The target is a DUF718 domain protein from Pezizomycotina.

Target sequence: MMSPDTEPKPKAARRIAQIVKLKPEFLEKYKEVHAAVWPEVLQQIKACNIEDYSIYHDPSSSVLFATFKYVGFDFEGDMERMRENPRVREWWAMTDGFQESLVPGAKDSESGNPPWWKELEEVFYLA

Starting binder: NDKEEEKKELREEIEFLKNSMEKLMKEYGEIMKEIEKLEKELKKSDDEKEKKKIEKEIEWQIKQAKHIMKRIKKAMRLIMEKRRELAEL

Folding the sequences together gives this model.
Amino acid sequence: MMSPDTEPKPKAARRIAQIVKLKPEFLEKYKEVHAAVWPEVLQQIKACNIEDYSIYHDPSSSVLFATFKYVGFDFEGDMERMRENPRVREWWAMTDGFQESLVPGAKDSESGNPPWWKELEEVFYLA
Amino acid sequence: NDKEEEKKELREEIEFLKNSMEKLMKEYGEIMKEIEKLEKELKKSDDEKEKKKIEKEIEWQIKQAKHIMKRIKKAMRLIMEKRRELAEL
């Protein structure tokens, strides 16, 4: 059995923070589906070197804040692999329907250019 | 910031890339085994609906293998580049 504690720390760990609007009528559904995320989606997120993935909701602004660490060496390649997974596409098609993008011209999560979630600038970090 | 710190950082990057590549190679091997298993199941199947389902799963596994191989090749290239940088210090 492999020990996860022996994996090397990435020198170029990338912290990502991003936002999208949650359509207010879908709040309870959004919580419901995220209480039981499909195993294939969780597996792909892990395989694509995404860790510490959290989504926060501010009811007053209807904003969802997502944060995660990327611990791989090829972010663009990992994101391409993510987008090619048919179960991930199906998941995104559902969750896109609960959300409204804050990125001008964004169509959906699958197209990804421009991105569906708006990336935020990191203005402070303490390890 | 001296040469010894720069060498240490390059060595750490190389080790990280090697470990990342080893993980990808293991995953590639697992996918190739799954493809072999699915191909045997396809040959045994007499049900058209089941055959199409198996064929779609094989296509997905092959696509995954291709993406993983691209990433293995990128890791190899990055390792060679960093080894060259290390040798020049």

Nothing here was measured: all structures and effects on binding are a model's predictions.

What happens if the starting binder, our first reference, takes F to Y at position 16, E to D at 27 and K to P at 63? F16 rests against target P10, G72 and F73, while E27 and K63 form salt bridges with target R81 and E84, respectively. The mutant is predicted to weaken binding greatly. Y16 hydrogen-bonds to the target backbone from V71 to F73, but both salt bridges disappear, and proline probably disturbs the binder's second helix.

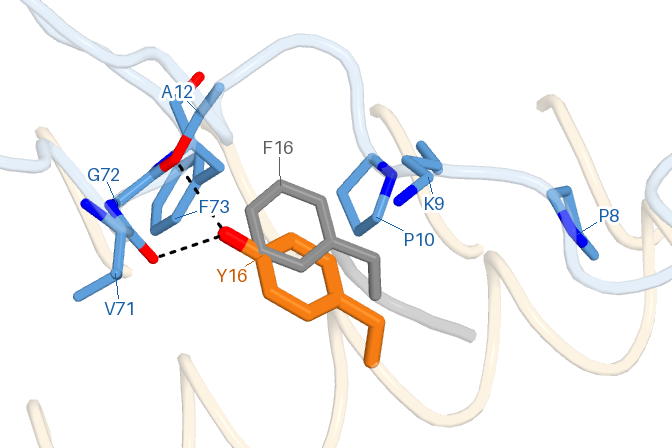
F to Y at position 16 near target P10, G72 and F73, with the old side chain gray, the new one orange and target residues blue. Here and below, any dashes link polar atoms that lie close in one sampled model; a bond that most other predictions lack is treated as absent in the text.

How about E to W at position 9, F to Q at 16 and K to N at 74? E9 grazes target K11, F16 covers target P10, G72 and F73, and K74 lies against target F73 while pairing with D74. This mutant comes out far behind in the prediction, with no reliable bound arrangement. Shorter or more polar side chains may cover target F73 poorly, though no contacts are available to confirm it.

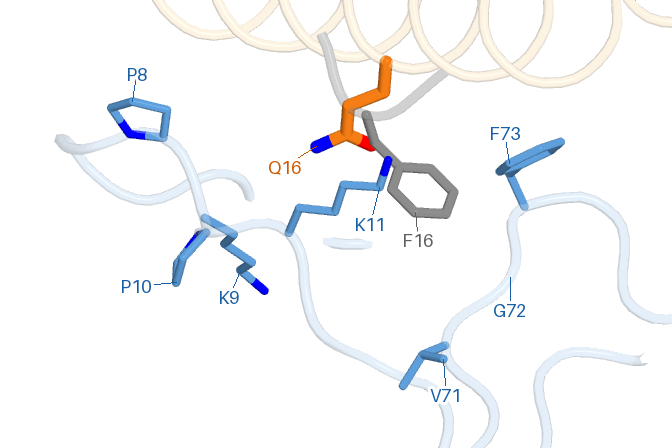
F to Q at position 16, with target P10, G72 and F73.

Do K to R at position 74 and A to V at 75 suit the target? Both original residues touch target F73, and K74 also pairs with target D74. The pair is expected to hurt badly, and the binder cannot be placed with confidence. Since arginine keeps the charge, crowding by the branched valine is a plausible cause, but it is not tested alone.

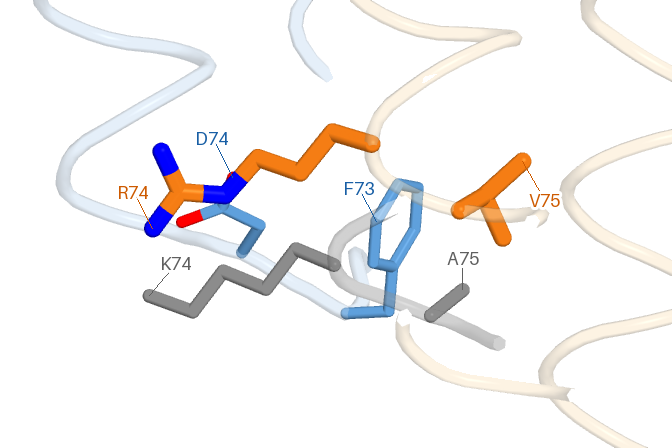
K to R at position 74 and A to V at 75, beside target F73 and D74.

What follows from E to A at position 15, E to L at 27 and R to Q at 71? E15 brushes target P8, E27 pairs with target R81, and R71 contacts target D74 and G77 and forms a salt bridge with D78. Together they are predicted to strengthen binding, and this mutant becomes the reference. Q71 hydrogen-bonds to target D74, D78 and R81, while binder Q64 trades the side chain of target R81 for its backbone and reaches target Q44. A15 and L27 make little contact. Glutamine both donates and accepts hydrogen bonds, which may suit this patch of mixed charge, although the credit belongs to the whole set.

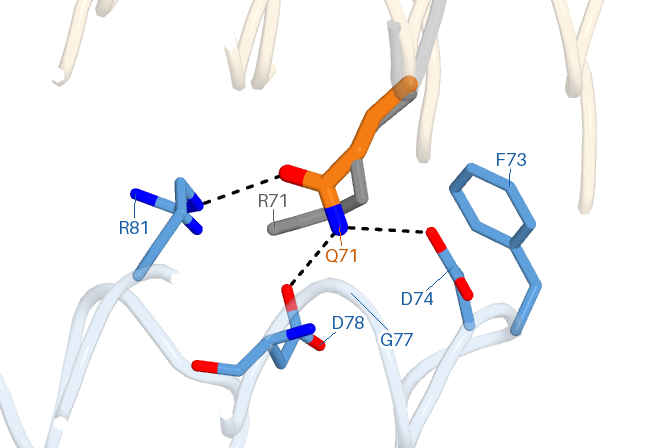
R to Q at position 71, among target D74, G77, D78 and R81.

Does anything change with N to Q at position 19 and K to R at 63? N19 only skims target P8, and K63 pairs with target E84. The prediction is about level, so the reference stays. Q19 finds no lasting partner. R63 preserves the salt bridge, as another positive side chain might, but sits near the like charge of target R89.

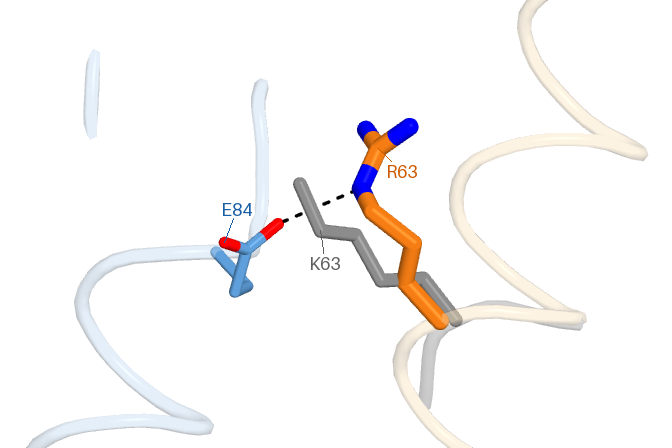
K to R at position 63, with target E84.

What of S to A at position 20, K to P at 23 and L to V at 24? S20 and L24 lean on target F73, while K23 has no stable contact. These substitutions are predicted to be very harmful. A20 and V24 still reach target F73, but binder F16 and K74 lose it. Proline lacks the backbone hydrogen a helix needs, so it may distort the first helix even from a position that touches nothing.

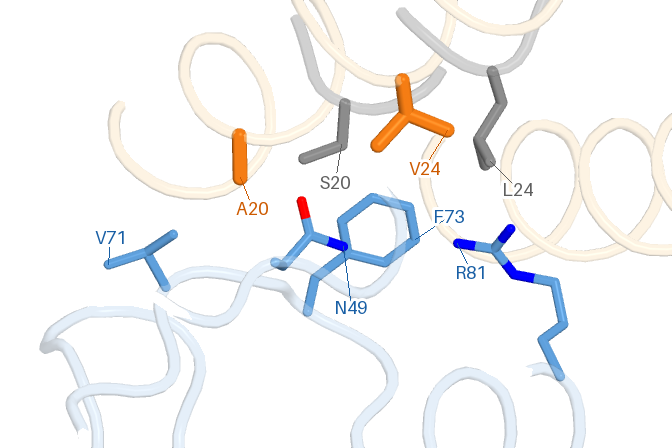
L to V at position 24 and S to A at 20, near target V71 and F73.

How does the binder fare with I to A at position 68 and Q to L at 71? I68 sits against target R81, and Q71 bonds to target D74, D78 and R81. The mutant is far inferior by the score. A68 loses touch with the target, and L71 meets target F73, D74 and R81 without hydrogen bonds. Binder Q64 also loses its bonds, and a new salt bridge from binder K70 to target E80 apparently cannot compensate.

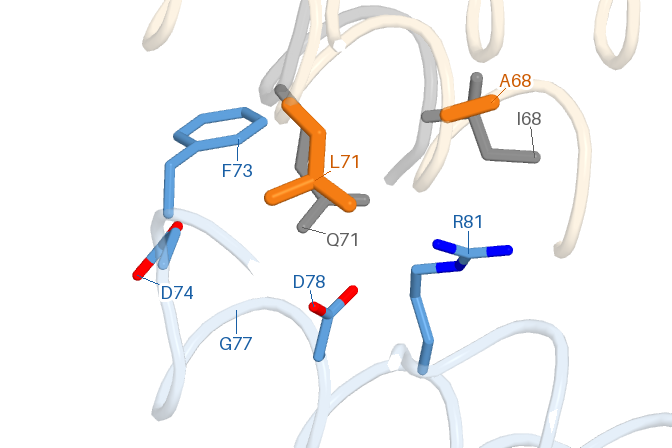
Q to L at position 71 and I to A at 68, with target D74, D78 and R81.

What if N to A at position 19 accompanies Q to H at 71? N19 is at the fringe near target P8, whereas Q71 links target D74, D78 and R81. Predicted binding weakens sharply. A19 has no steady partner, and H71 fits against target G77, D78 and R81 but hydrogen-bonds only to D78. A rigid ring probably cannot reproduce the geometry of the flexible amide.

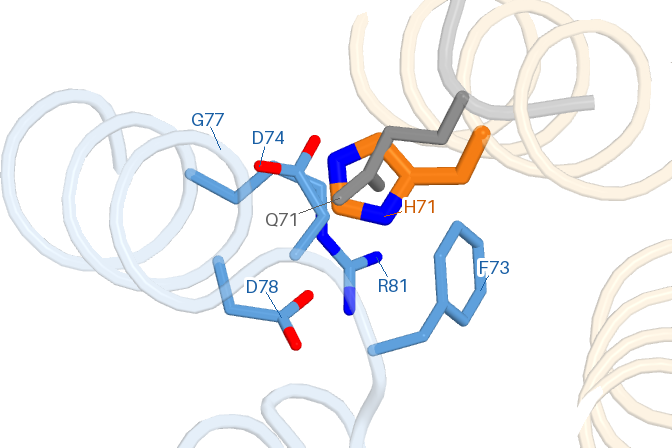
Q to H at position 71, beside target G77, D78 and R81.

And if Q to H at position 71 comes with N to Y at 19? The same light touch on target P8 and bonds to target D74, D78 and R81 are in play. Again the mutant falls far behind in the prediction. Y19 reaches target M2, E7 and P8, hydrogen-bonding to E7, while H71 merely rests on target G77 and D78. Histidine is common to both mutants, making it the likelier cause.

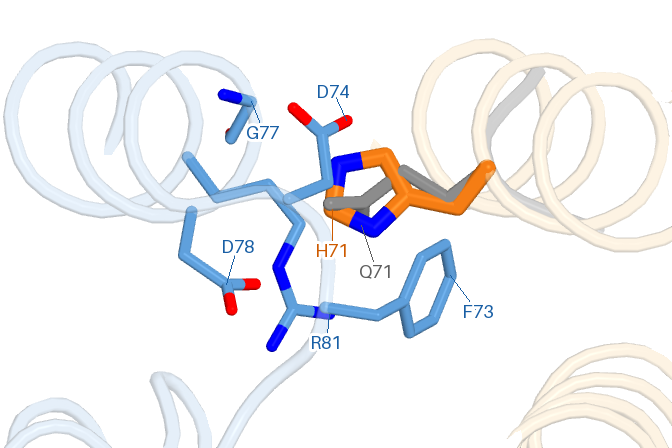
Q to H at position 71, with target D74, G77 and D78.

What comes of L to V at position 24 and K to N at 74? Both old side chains contact target F73, and the lysine also pairs with target D74. This is expected to hurt a great deal. V24 no longer holds the target, and N74 scarcely reaches target F73, with the salt bridge gone. Both replacements seem too short to enclose the aromatic ring.

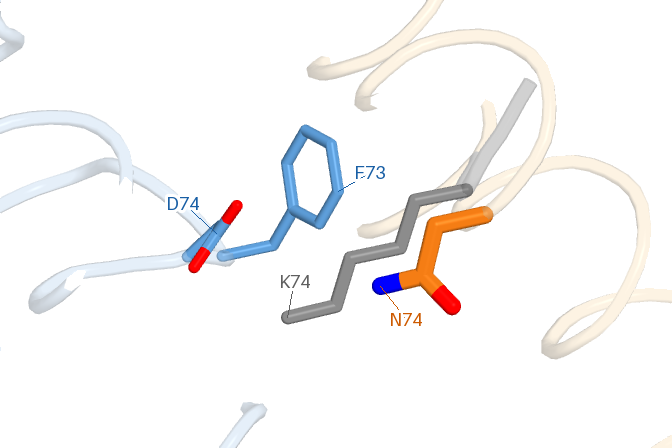
K to N at position 74, near target F73 and D74.

Where do E to R at position 9, N to T at 19 and K to L at 74 lead? E9 and N19 graze target K11 and P8, respectively, and K74 engages target F73 and D74. The mutant is predicted to be harmless but no better, and it is not carried forward. R9 and T19 remain peripheral. L74 gives up the salt bridge yet stays against target F73 and D74, suggesting that nonpolar contact matters more here than positive charge.

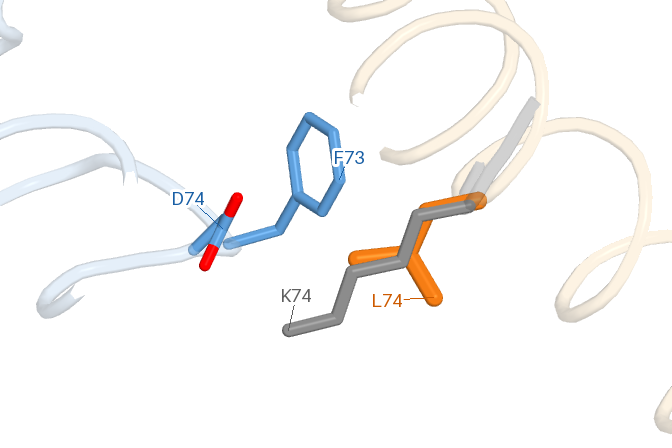
K to L at position 74, beside target F73 and D74.

How do F to G at position 16, L to N at 27 and A to V at 75 play out? In this reference F16 spans target P8 to P10, G72 and F73, L27 brushes target A47 and R81, and A75 meets target F73. Binding is predicted to weaken severely, and no dependable complex emerges. Glycine removes a broad aromatic surface and tends to loosen helices, while valine may again be too bulky.

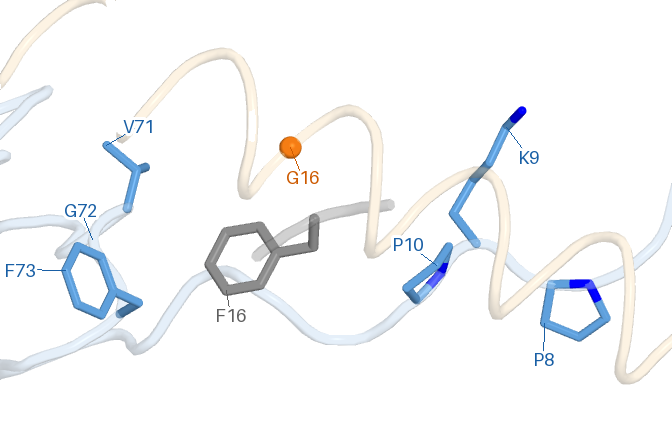
F to G at position 16, with target P8 to P10 and V71 to F73.

What is the effect of A to L at position 15, K to A at 23 and I to E at 68? A15 skims target P8, K23 has no regular partner, and I68 lies along target R81. By the score, the result is much inferior. L15 and A23 hold nothing, and E68 forms a salt bridge with target R81. However, binder Q64 leaves target Q44 and switches from the backbone of R81 to its side chain, and binder H67 loses target E80. The new charge may upset the surrounding network.

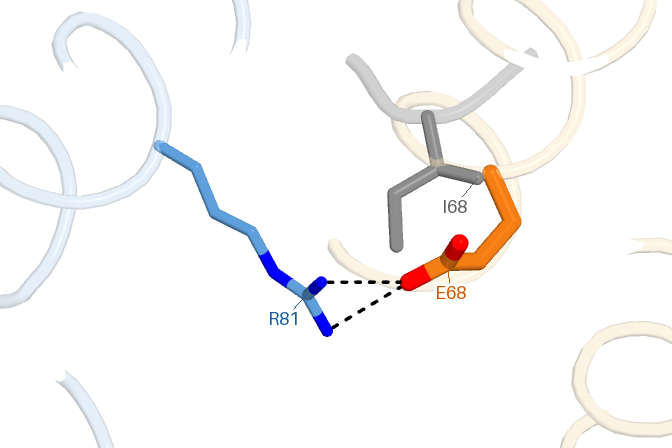
I to E at position 68, with target R81.

How does the target receive L to R at position 17, K to R at 23 and L to Y at 24? Both leucines press on target F73, while K23 is unengaged. The combination is predicted to be highly harmful. The binder shifts, with R23 hydrogen-bonding to target N49 and Y24 to target N49 and D78. Y24 still touches target F73, but R17 hardly does and binder F16 lets go. The added polar bonds seem a poor exchange for hydrophobic cover.

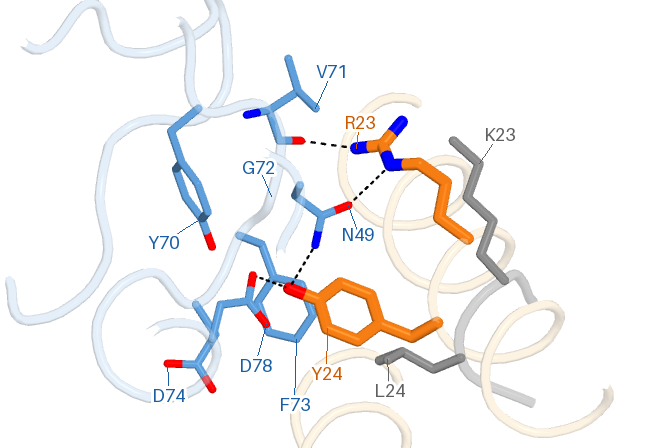
L to Y at position 24 and K to R at 23, near target N49, V71, F73 and D78.

What about F to E at position 16 with A to L at 75? Both originals touch target F73, and F16 extends to target G72 and P8 to P10. The mutant lands far behind in the prediction, and its placement is uncertain. A charge probably suits this largely nonpolar spot poorly. Every mutant that enlarges position 75 has also lacked a reliable placement, hinting at limited room, though always alongside other substitutions.

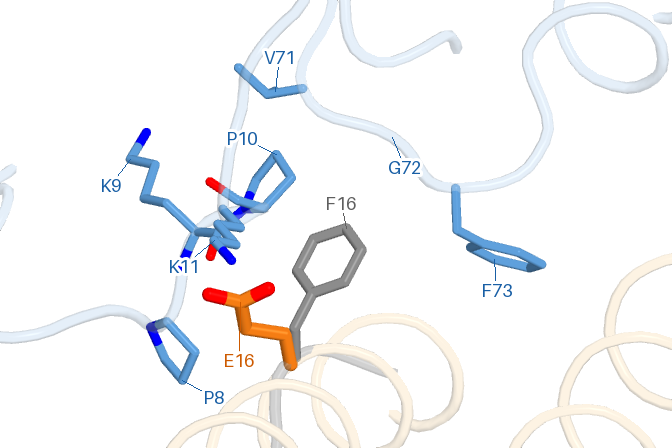
F to E at position 16, with the mutant laid onto the earlier design's pose, near target P10, G72 and F73.

What do S to N at position 20 and W to F at 60 bring? S20 touches target F73, and W60 rests on target N85 and P86. They are expected to help, and both enter the new reference. N20 now meets target G72 as well as F73, and F60 adds target E84. Nearby, binder F16 gains target V71, and binder Q64 hydrogen-bonds to target E84. A longer side chain at one site and a smaller ring at the other may seat the binder more snugly, but their contributions cannot be separated.

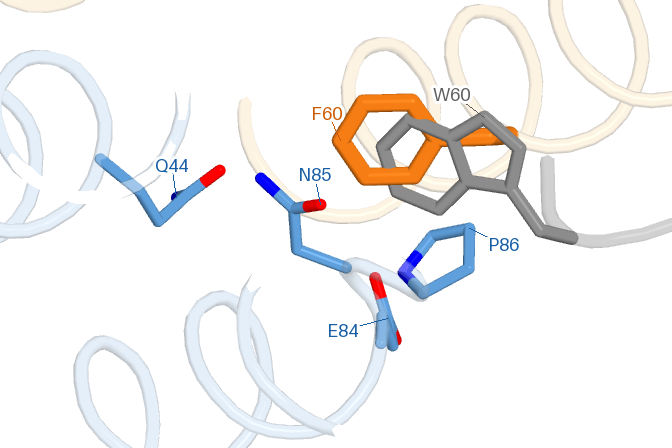
W to F at position 60, with target Q44, E84, N85 and P86.

What results from L to M at position 17, I to F at 68 and K to E at 74? L17 contacts target F73, I68 target R81, and K74 target F73 and D74. The set is predicted to weaken binding greatly. The binder moves: M17 keeps target F73, but E74 nearly loses it, F68 turns to target A47, and binder F16 leaves target G72 and F73. Repulsion from target D74 and the bulk of the new ring could both contribute.

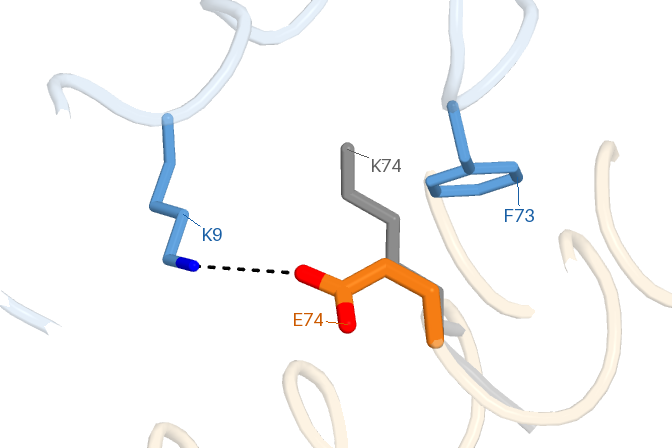
K to E at position 74, with the old binder laid onto the new pose, showing target K9 and F73.

The best design overall carries E to A at position 15, S to N at 20, E to L at 27, W to F at 60 and R to Q at 71. It comes out far ahead of the start in the prediction, with a confidently modelled interface.

Final binder: NDKEEEKKELREEIAFLKNNMEKLMKLYGEIMKEIEKLEKELKKSDDEKEKKKIEKEIEFQIKQAKHIMKQIKKAMRLIMEKRRELAEL

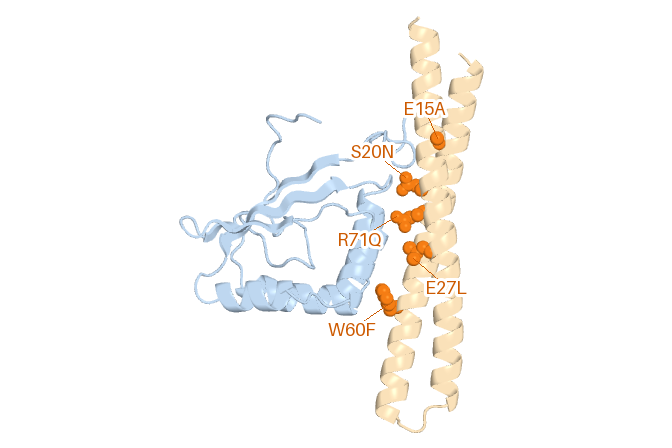
The whole final complex, with the target pale blue, the binder pale orange and side chains that differ from the start as orange spheres.

The predictions favor a binder that surrounds target F73 with mostly nonpolar surface: phenylalanine at position 16, leucines at 17, 24 and 78, asparagine at 20 and a small alanine at 75. Position 74 appears to need enough hydrocarbon to reach the ring, which lysine or leucine supplies. Beside this cluster, they favor neutral hydrogen-bonding side chains, with binder Q71 joining target D74, D78 and R81, and binder Q64 joining target Q44, E84 and the backbone of R81. Binder H67 and I68 support target R81, and binder F60 covers target E84 to P86.

The predictions disfavor mutants with proline in the helices, larger residues at 75, leucine or histidine at 71, asparagine or glutamate at 74, or the replacements tried at 16, 17, 24 and 68. Because substitutions always came in groups, these preferences are inferences, but new polar contacts repeatedly fail to make up for disturbing the contacts around target F73 and R81.